Engineer: The target is a redoxin family protein from Aerococcaceae: MTSEKMNQGELAPDFNLPDIDGNMYKLSDQKGKKVYIKYWASWCPICLAGLSEIDELSKTSEDYEIVTVVSPGHNGEKNKEDFIKWFKSLNYKNMKVLVDESGKFIEDYGIRSTPTNVIVGSDGVLVKVAPGQLNKETLDQIYKEVQ

The starting nanobody, numbered sequentially along its chain: EVQLVESGGGLVQPGGSLRLSCAASGRPLSELITAWYRQAPGKGRELVAGIITPTLTYYADSVKGRFTISRDNAKNTLYLQMNSLRPEDTAVYYCVAIEYRTVGGVYTLAGDSFYWGQGTLVTVSS

Structure prediction before any mutation:
Amino acid sequence: MTSEKMNQGELAPDFNLPDIDGNMYKLSDQKGKKVYIKYWASWCPICLAGLSEIDELSKTSEDYEIVTVVSPGHNGEKNKEDFIKWFKSLNYKNMKVLVDESGKFIEDYGIRSTPTNVIVGSDGVLVKVAPGQLNKETLDQIYKEVQ
Amino acid sequence: EVQLVESGGGLVQPGGSLRLSCAASGRPLSELITAWYRQAPGKGRELVAGIITPTLTYYADSVKGRFTISRDNAKNTLYLQMNSLRPEDTAVYYCVAIEYRTVGGVYTLAGDSFYWGQGTLVTVSS
């Protein structure tokens, strides 16, 4: 079976990553859904200032699925155990945090800074990798144009 | 290059107050993200409060309503007013200045852009 691409670009690099509870998330399983991926780090004040908004958006978003990615032991991040303990202490209940322990996500998506936004269309195409903190209004506008 | 020197730490009783100061030299703090981090014994460093943009200030939930970050640009000094102190606030407090980049009108950070002070110890104990 083949899917017709609707967006301009190449297929997003696949990944299969556990969340902080160990539940696996595989990007290629999400075809048919628009996916917003936010790469962040616990040392990043810009990222931390945006956590409550991304947590609320994860609860309320209907037009695109939201996941976030951190890379414990890479890019200055805490080790996995310390990151999970720290993040759970913040009591965010809705956002999904995927753990890129190998650092492969950084390589595959060319992550150079935090936060970085990864825009994936419903056809699995990598539409954009864009640095900086985006708000709900901007994300909603982007995903109106993304197929 | 930025040098940061913290002062104002010490021993205080629960419920008390302290004001931390961080004198900066080398660059105006108004050009940088400026923040206080802390490290409690046996724990990792955590962001306590930060002035991220002229209109965006961050506070960790554990200190919100009790701590106030401020910056005096004329004196090139960052402050942390800590009120209603609790034993769990015991930590070494670090002043941090962070060089940021603007891409498409939005702020982003690389991991190598941090300038740290040497830290000042705050102990909250009866």

Analyst: All structures and binding outcomes here are predicted rather than measured.

Engineer: The first trial is T108L, in the binder's CDR3. What happens?

Analyst: Predicted binding is weaker, so the starting design remains the current lead. Thr108 rests against the target's Ser113 and Pro131 and hydrogen-bonds to Ser113 and the Thr114 backbone. With leucine, the binder cannot be placed reliably, possibly because the hydroxyl is missing.

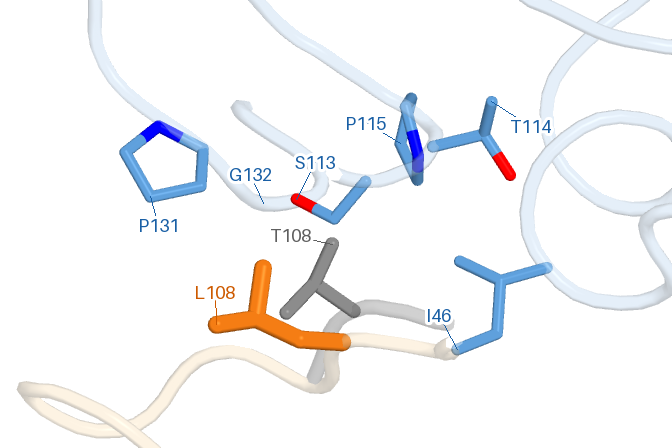
T108L near target Ser113, Thr114 and Pro131, with the old side chain gray, the new one orange and target residues blue. Dashes in these pictures mark polar contacts in a single prediction; the text follows the consensus of the predictions, so the two can differ.

Engineer: What about G111F, in the same loop?

Analyst: The modelled interface improves, and this becomes the current lead. Gly111 only grazes target Trp43, whereas phenylalanine reaches the target's Tyr39, Trp43, Asn75 and Ile111 through Thr114. Binder Leu109 loses its Trp43 contact, but filling that space with a ring appears to outweigh the loss.

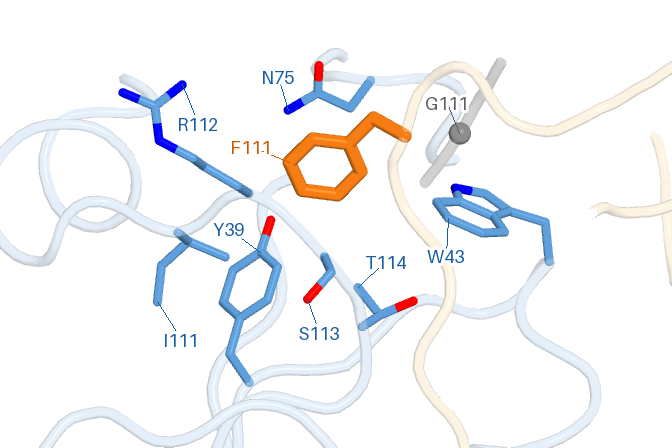
G111F among target Tyr39, Trp43, Asn75 and Ile111 through Thr114.

Engineer: With Phe111 in place, how does L109R in CDR3 fare?

Analyst: It is a poorer predicted binder and is dropped. Leu109 touches target Cys44 and Ile46 and shares a backbone hydrogen bond with target Thr114. With arginine the binder shifts, and the residue merely brushes the target's Ser113, Pro131 and Gly132. A charge probably suits leucine's nonpolar site badly.

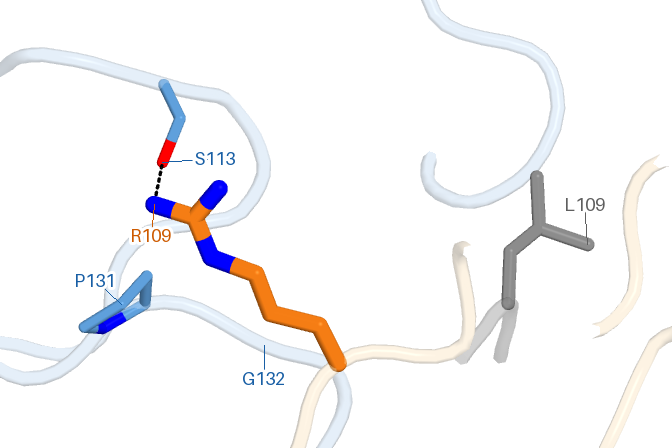
L109R near target Ser113, Pro131 and Gly132, with the old binder laid onto the new pose.

Engineer: And F114A, toward the end of CDR3?

Analyst: Predicted binding is about the same, so Phe114 stays. Its ring lies against target Trp43, while alanine makes no lasting contact. That particular contact seems dispensable.

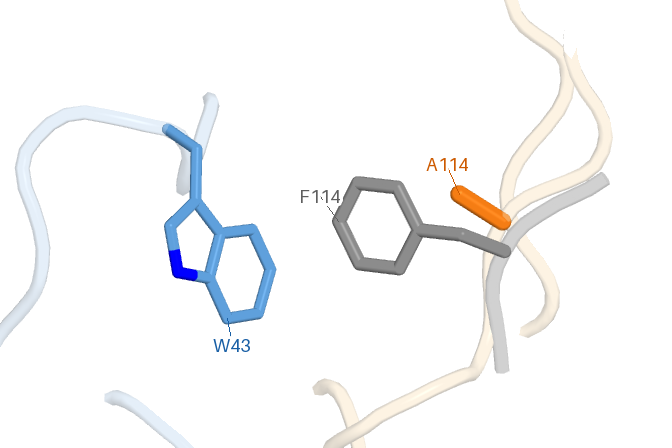
F114A beside target Trp43.

Engineer: What does Y107L do in CDR3?

Analyst: It gives a better predicted binder and is carried forward. Both residues lean on Ile46, in a target helix. Leucine may fit that aliphatic neighbour more neatly, though the unchanged contact doesn't explain the gain.

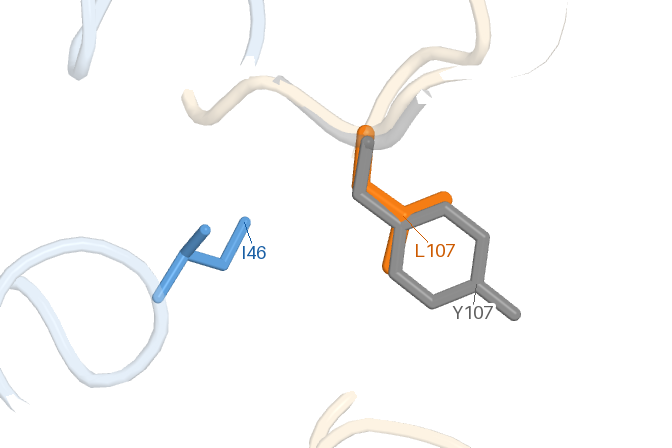
Y107L beside target Ile46.

Engineer: How about I52L, in CDR2?

Analyst: The modelled interface deteriorates, and Ile52 is retained. Isoleucine meets both Pro45 and Ile46 on the target helix, while leucine keeps only Pro45. Although binder Phe111 picks up target Ser113, moving the side chain's branch point seems to spoil the fit.

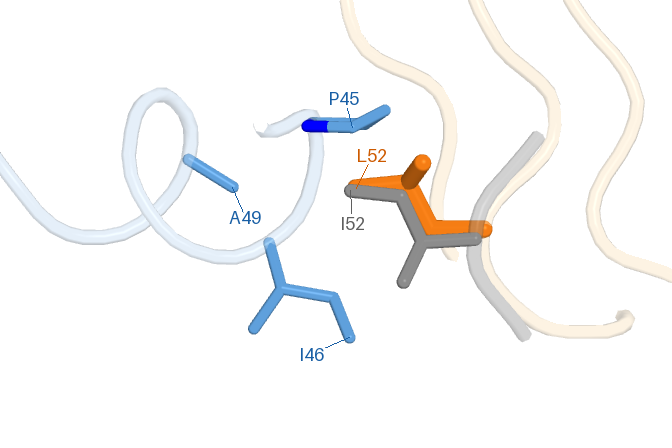
I52L near target Pro45, Ile46 and Ala49.

Engineer: Back in CDR3, what comes of R101V?

Analyst: Predicted binding holds level, and the current lead stands. Neither residue touches the target consistently. Binder Thr108 adds a hydrogen bond to the target's Pro115 backbone, without evident benefit.

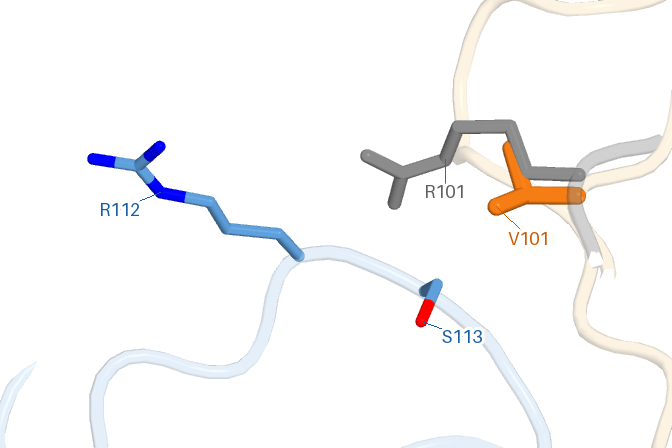
R101V with target Arg112 and Ser113.

Engineer: And Y58H, in CDR2?

Analyst: It is a comparable predicted binder, so Tyr58 stays. Histidine keeps tyrosine's contacts with Leu48 and Ala49 on the target helix, suggesting that another flat ring can do the job.

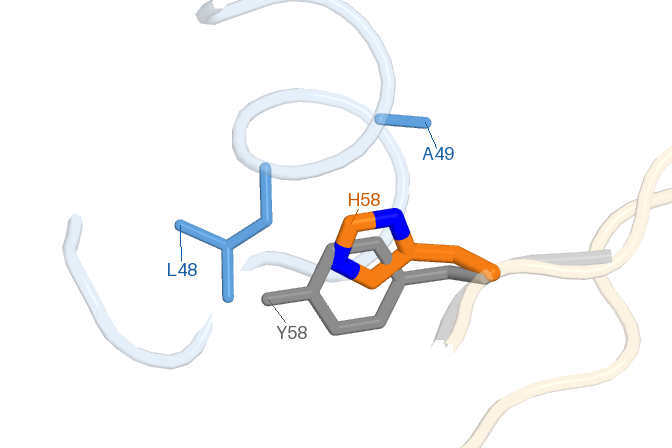
Y58H beside target Leu48 and Ala49.

Engineer: What does the CDR3 mutation R101S give?

Analyst: Predicted binding is essentially unchanged, and serine isn't adopted. Like arginine, it has no persistent target partner. A backbone hydrogen bond appears between binder Leu107 and target Gln133, but position 101 seems to matter little.

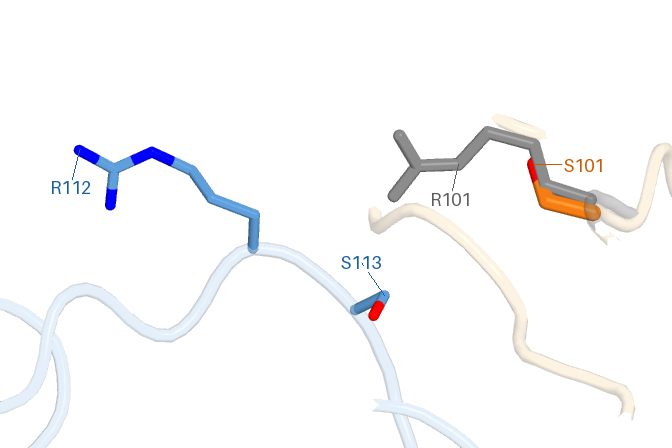
R101S with target Arg112 and Ser113.

Engineer: How does F114L, in CDR3, compare?

Analyst: Predicted binding is stronger, making this the current lead. Leucine keeps phenylalanine's contact with target Trp43. Binder Phe111 trades target Trp43 for Ser113, and binder Thr108 loses its bond to the target's Thr114 backbone. Since alanine was neutral, leucine may offer a fit that neither alternative does, but the contacts don't settle why.

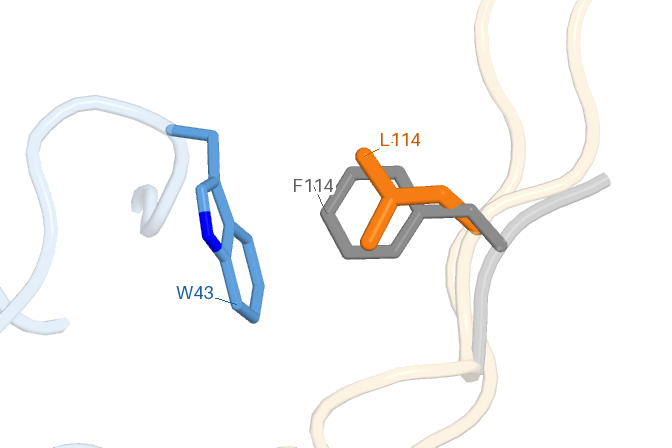
F114L beside target Trp43.

Engineer: On that background, what about L109Y in CDR3?

Analyst: The modelled interface deteriorates sharply, so Leu109 stays. In the current lead it touches target Trp43, Cys44 and Ile46. Tyrosine keeps these and the backbone bond to target Thr114, and adds Pro45, while binder Phe111 regains Trp43. The extra contacts don't account for the decline; perhaps the larger, polar-tipped ring crowds the site.

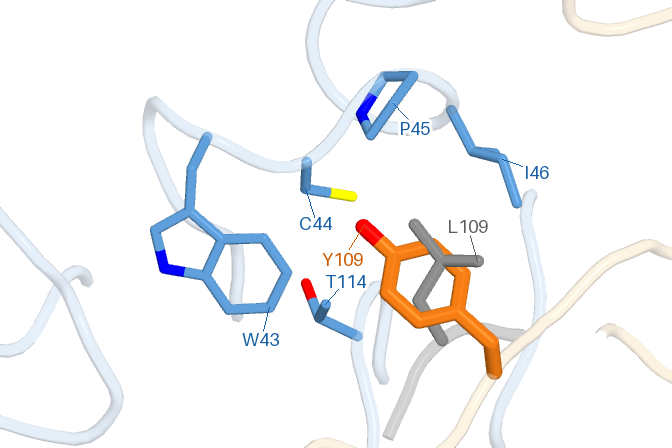
L109Y among target Trp43, Cys44, Pro45, Ile46 and Thr114.

Engineer: What happens with Y58A, in CDR2?

Analyst: Predicted binding is much weaker, and the mutation is discarded. Alanine still reaches target Ala49 but loses Leu48, and Ile33 in the binder's CDR1 comes away from target Pro45. A methyl group is probably too small to support this side of the interface.

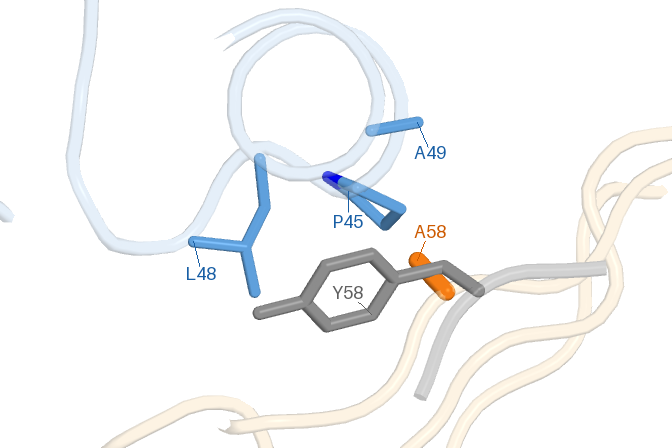
Y58A near target Pro45, Leu48 and Ala49.

Engineer: And Y58L, at the same position?

Analyst: It is a far poorer predicted binder than the current lead, which keeps Tyr58. Leucine touches target Pro45 and Ala49 but misses Leu48. Binder Ile33 also loses Pro45, and binder Ile52 loses target Ile46. Given histidine's result, ring shape seems to matter more than hydrophobicity alone.

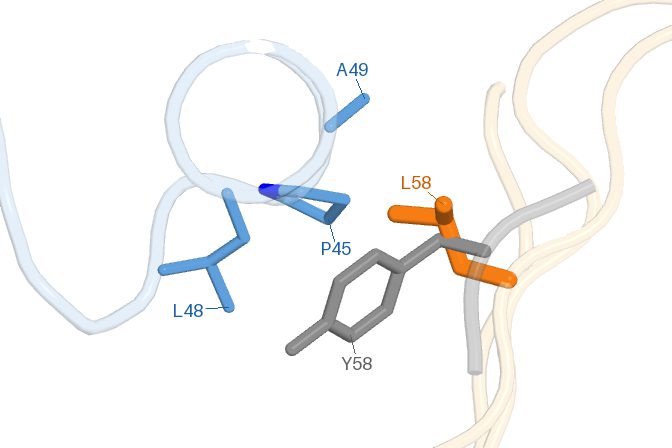
Y58L near target Pro45, Leu48 and Ala49.

Engineer: What does L109R do now that CDR3 carries Leu107 and Leu114?

Analyst: Predicted binding is far weaker, and arginine is again left out. Where leucine contacts the target's Trp43, Cys44, Ile46 and Thr114, the arginine variant yields no trustworthy arrangement to inspect. That is consistent with a site unsuited to a long, charged side chain.

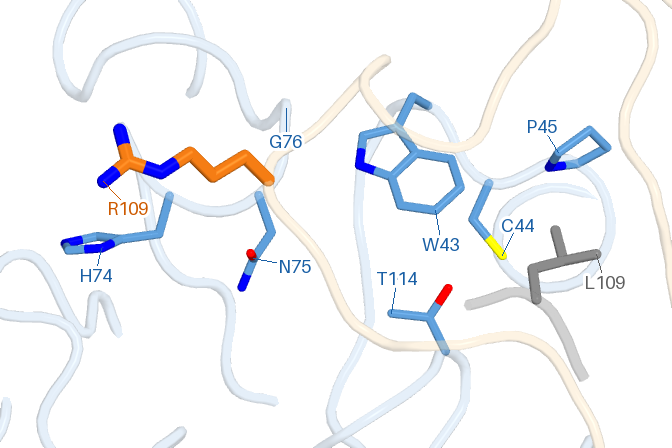
L109R laid onto the earlier design's pose, near target Trp43, Cys44, Asn75 and Thr114.

Engineer: And L109I there?

Analyst: The modelled interface improves, and Ile109 joins the current lead. It gives up target Cys44 but keeps Trp43, Ile46 and the Thr114 backbone bond. Binder Thr108 recovers its own bond to Thr114. Binder Phe111 exchanges target Ser113 for Trp43 and gains a backbone hydrogen bond with target Arg112. Branching closer to the backbone may help seat the surrounding loop.

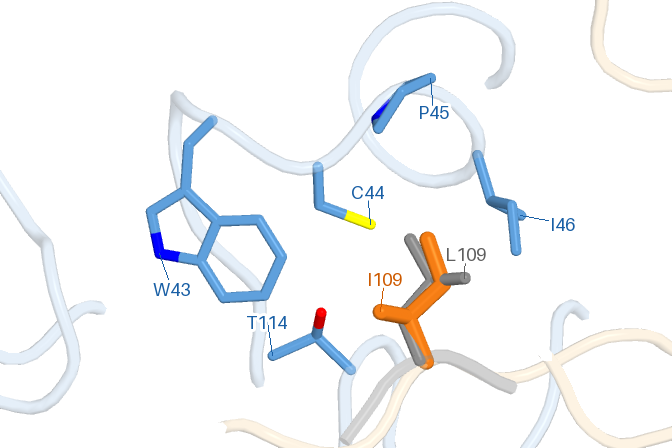
L109I among target Trp43, Cys44, Pro45, Ile46 and Thr114.

Engineer: Next door, what is the effect of T108I?

Analyst: The result is a poorer predicted binder, so Thr108 remains. Isoleucine preserves the packing against target Ser113 and Pro131 but loses the hydrogen bonds to Ser113 and Thr114. Binder Val103 also loses Pro131. Together with T108L, this points to threonine's hydroxyl as the useful feature.

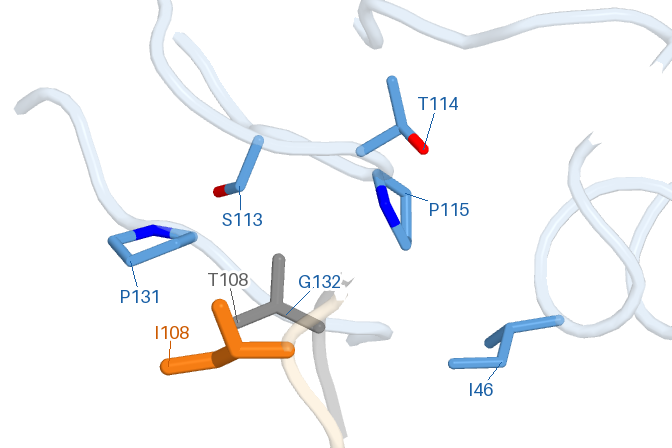
T108I near target Ser113, Thr114 and Pro131.

Engineer: How does V106G, in CDR3, turn out?

Analyst: Predicted binding is stronger, and the mutation is kept. Valine sits against target Gly132, whereas glycine only skims Gly132 and Gln133. Reduced contact doesn't explain the gain, though glycine's flexibility might let the loop settle more comfortably.

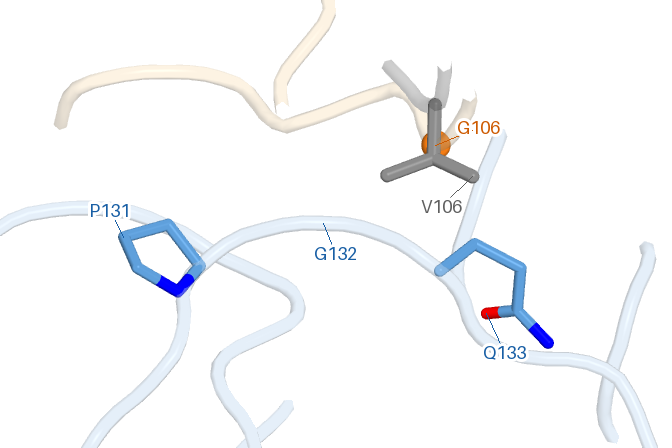
V106G near target Pro131, Gly132 and Gln133.

Engineer: Which design ranks highest overall?

Analyst: The one combining V106G, Y107L, L109I, G111F and F114L. It is a far better predicted binder than the start, with a confidently modelled interface. Its sequence is: EVQLVESGGGLVQPGGSLRLSCAASGRPLSELITAWYRQAPGKGRELVAGIITPTLTYYADSVKGRFTISRDNAKNTLYLQMNSLRPEDTAVYYCVAIEYRTVGGGLTIAFDSLYWGQGTLVTVSS

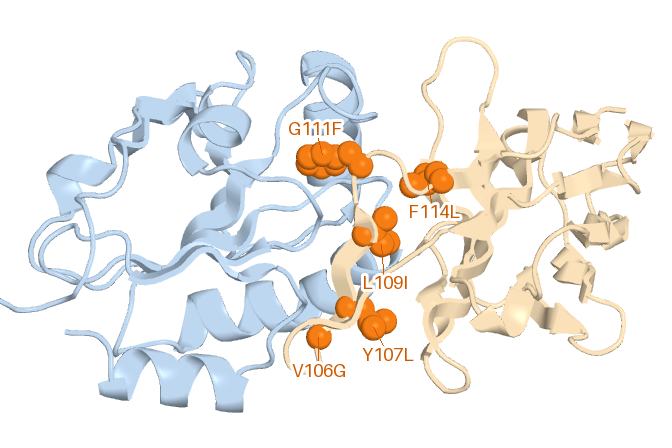
The final complex, with the target pale blue, the binder pale orange and side chains that differ from the start as orange spheres.

Engineer: So what does this target want from a binder?

Analyst: The predictions favor nonpolar cover over the target's Trp43, Pro45 and Ile46, alongside hydrogen bonds to its Arg112 to Pro115 loop. In the binder's CDR3, that means threonine's hydroxyl at 108, isoleucine at 109 and a broadly packing phenylalanine at 111. Leucines at 107 and 114 and glycine at 106 are also preferred, for less clear reasons, while 101 tolerates both substitutions tried.

Against the target helix, they favor binder Ile52 and a ring at 58, either tyrosine or histidine. Binder Ile33, Leu47 and Ile98 also touch that helix, and framework Tyr37 and Arg45 hydrogen-bond to target Trp43 and Lys78 respectively, though no trial varies them.

The predictions disfavor arginine or tyrosine at binder position 109, leucine or isoleucine at 108, leucine at 52, and alanine or leucine at 58. Side-chain shape and well-placed hydrogen bonds appear to count for more than simply adding contacts.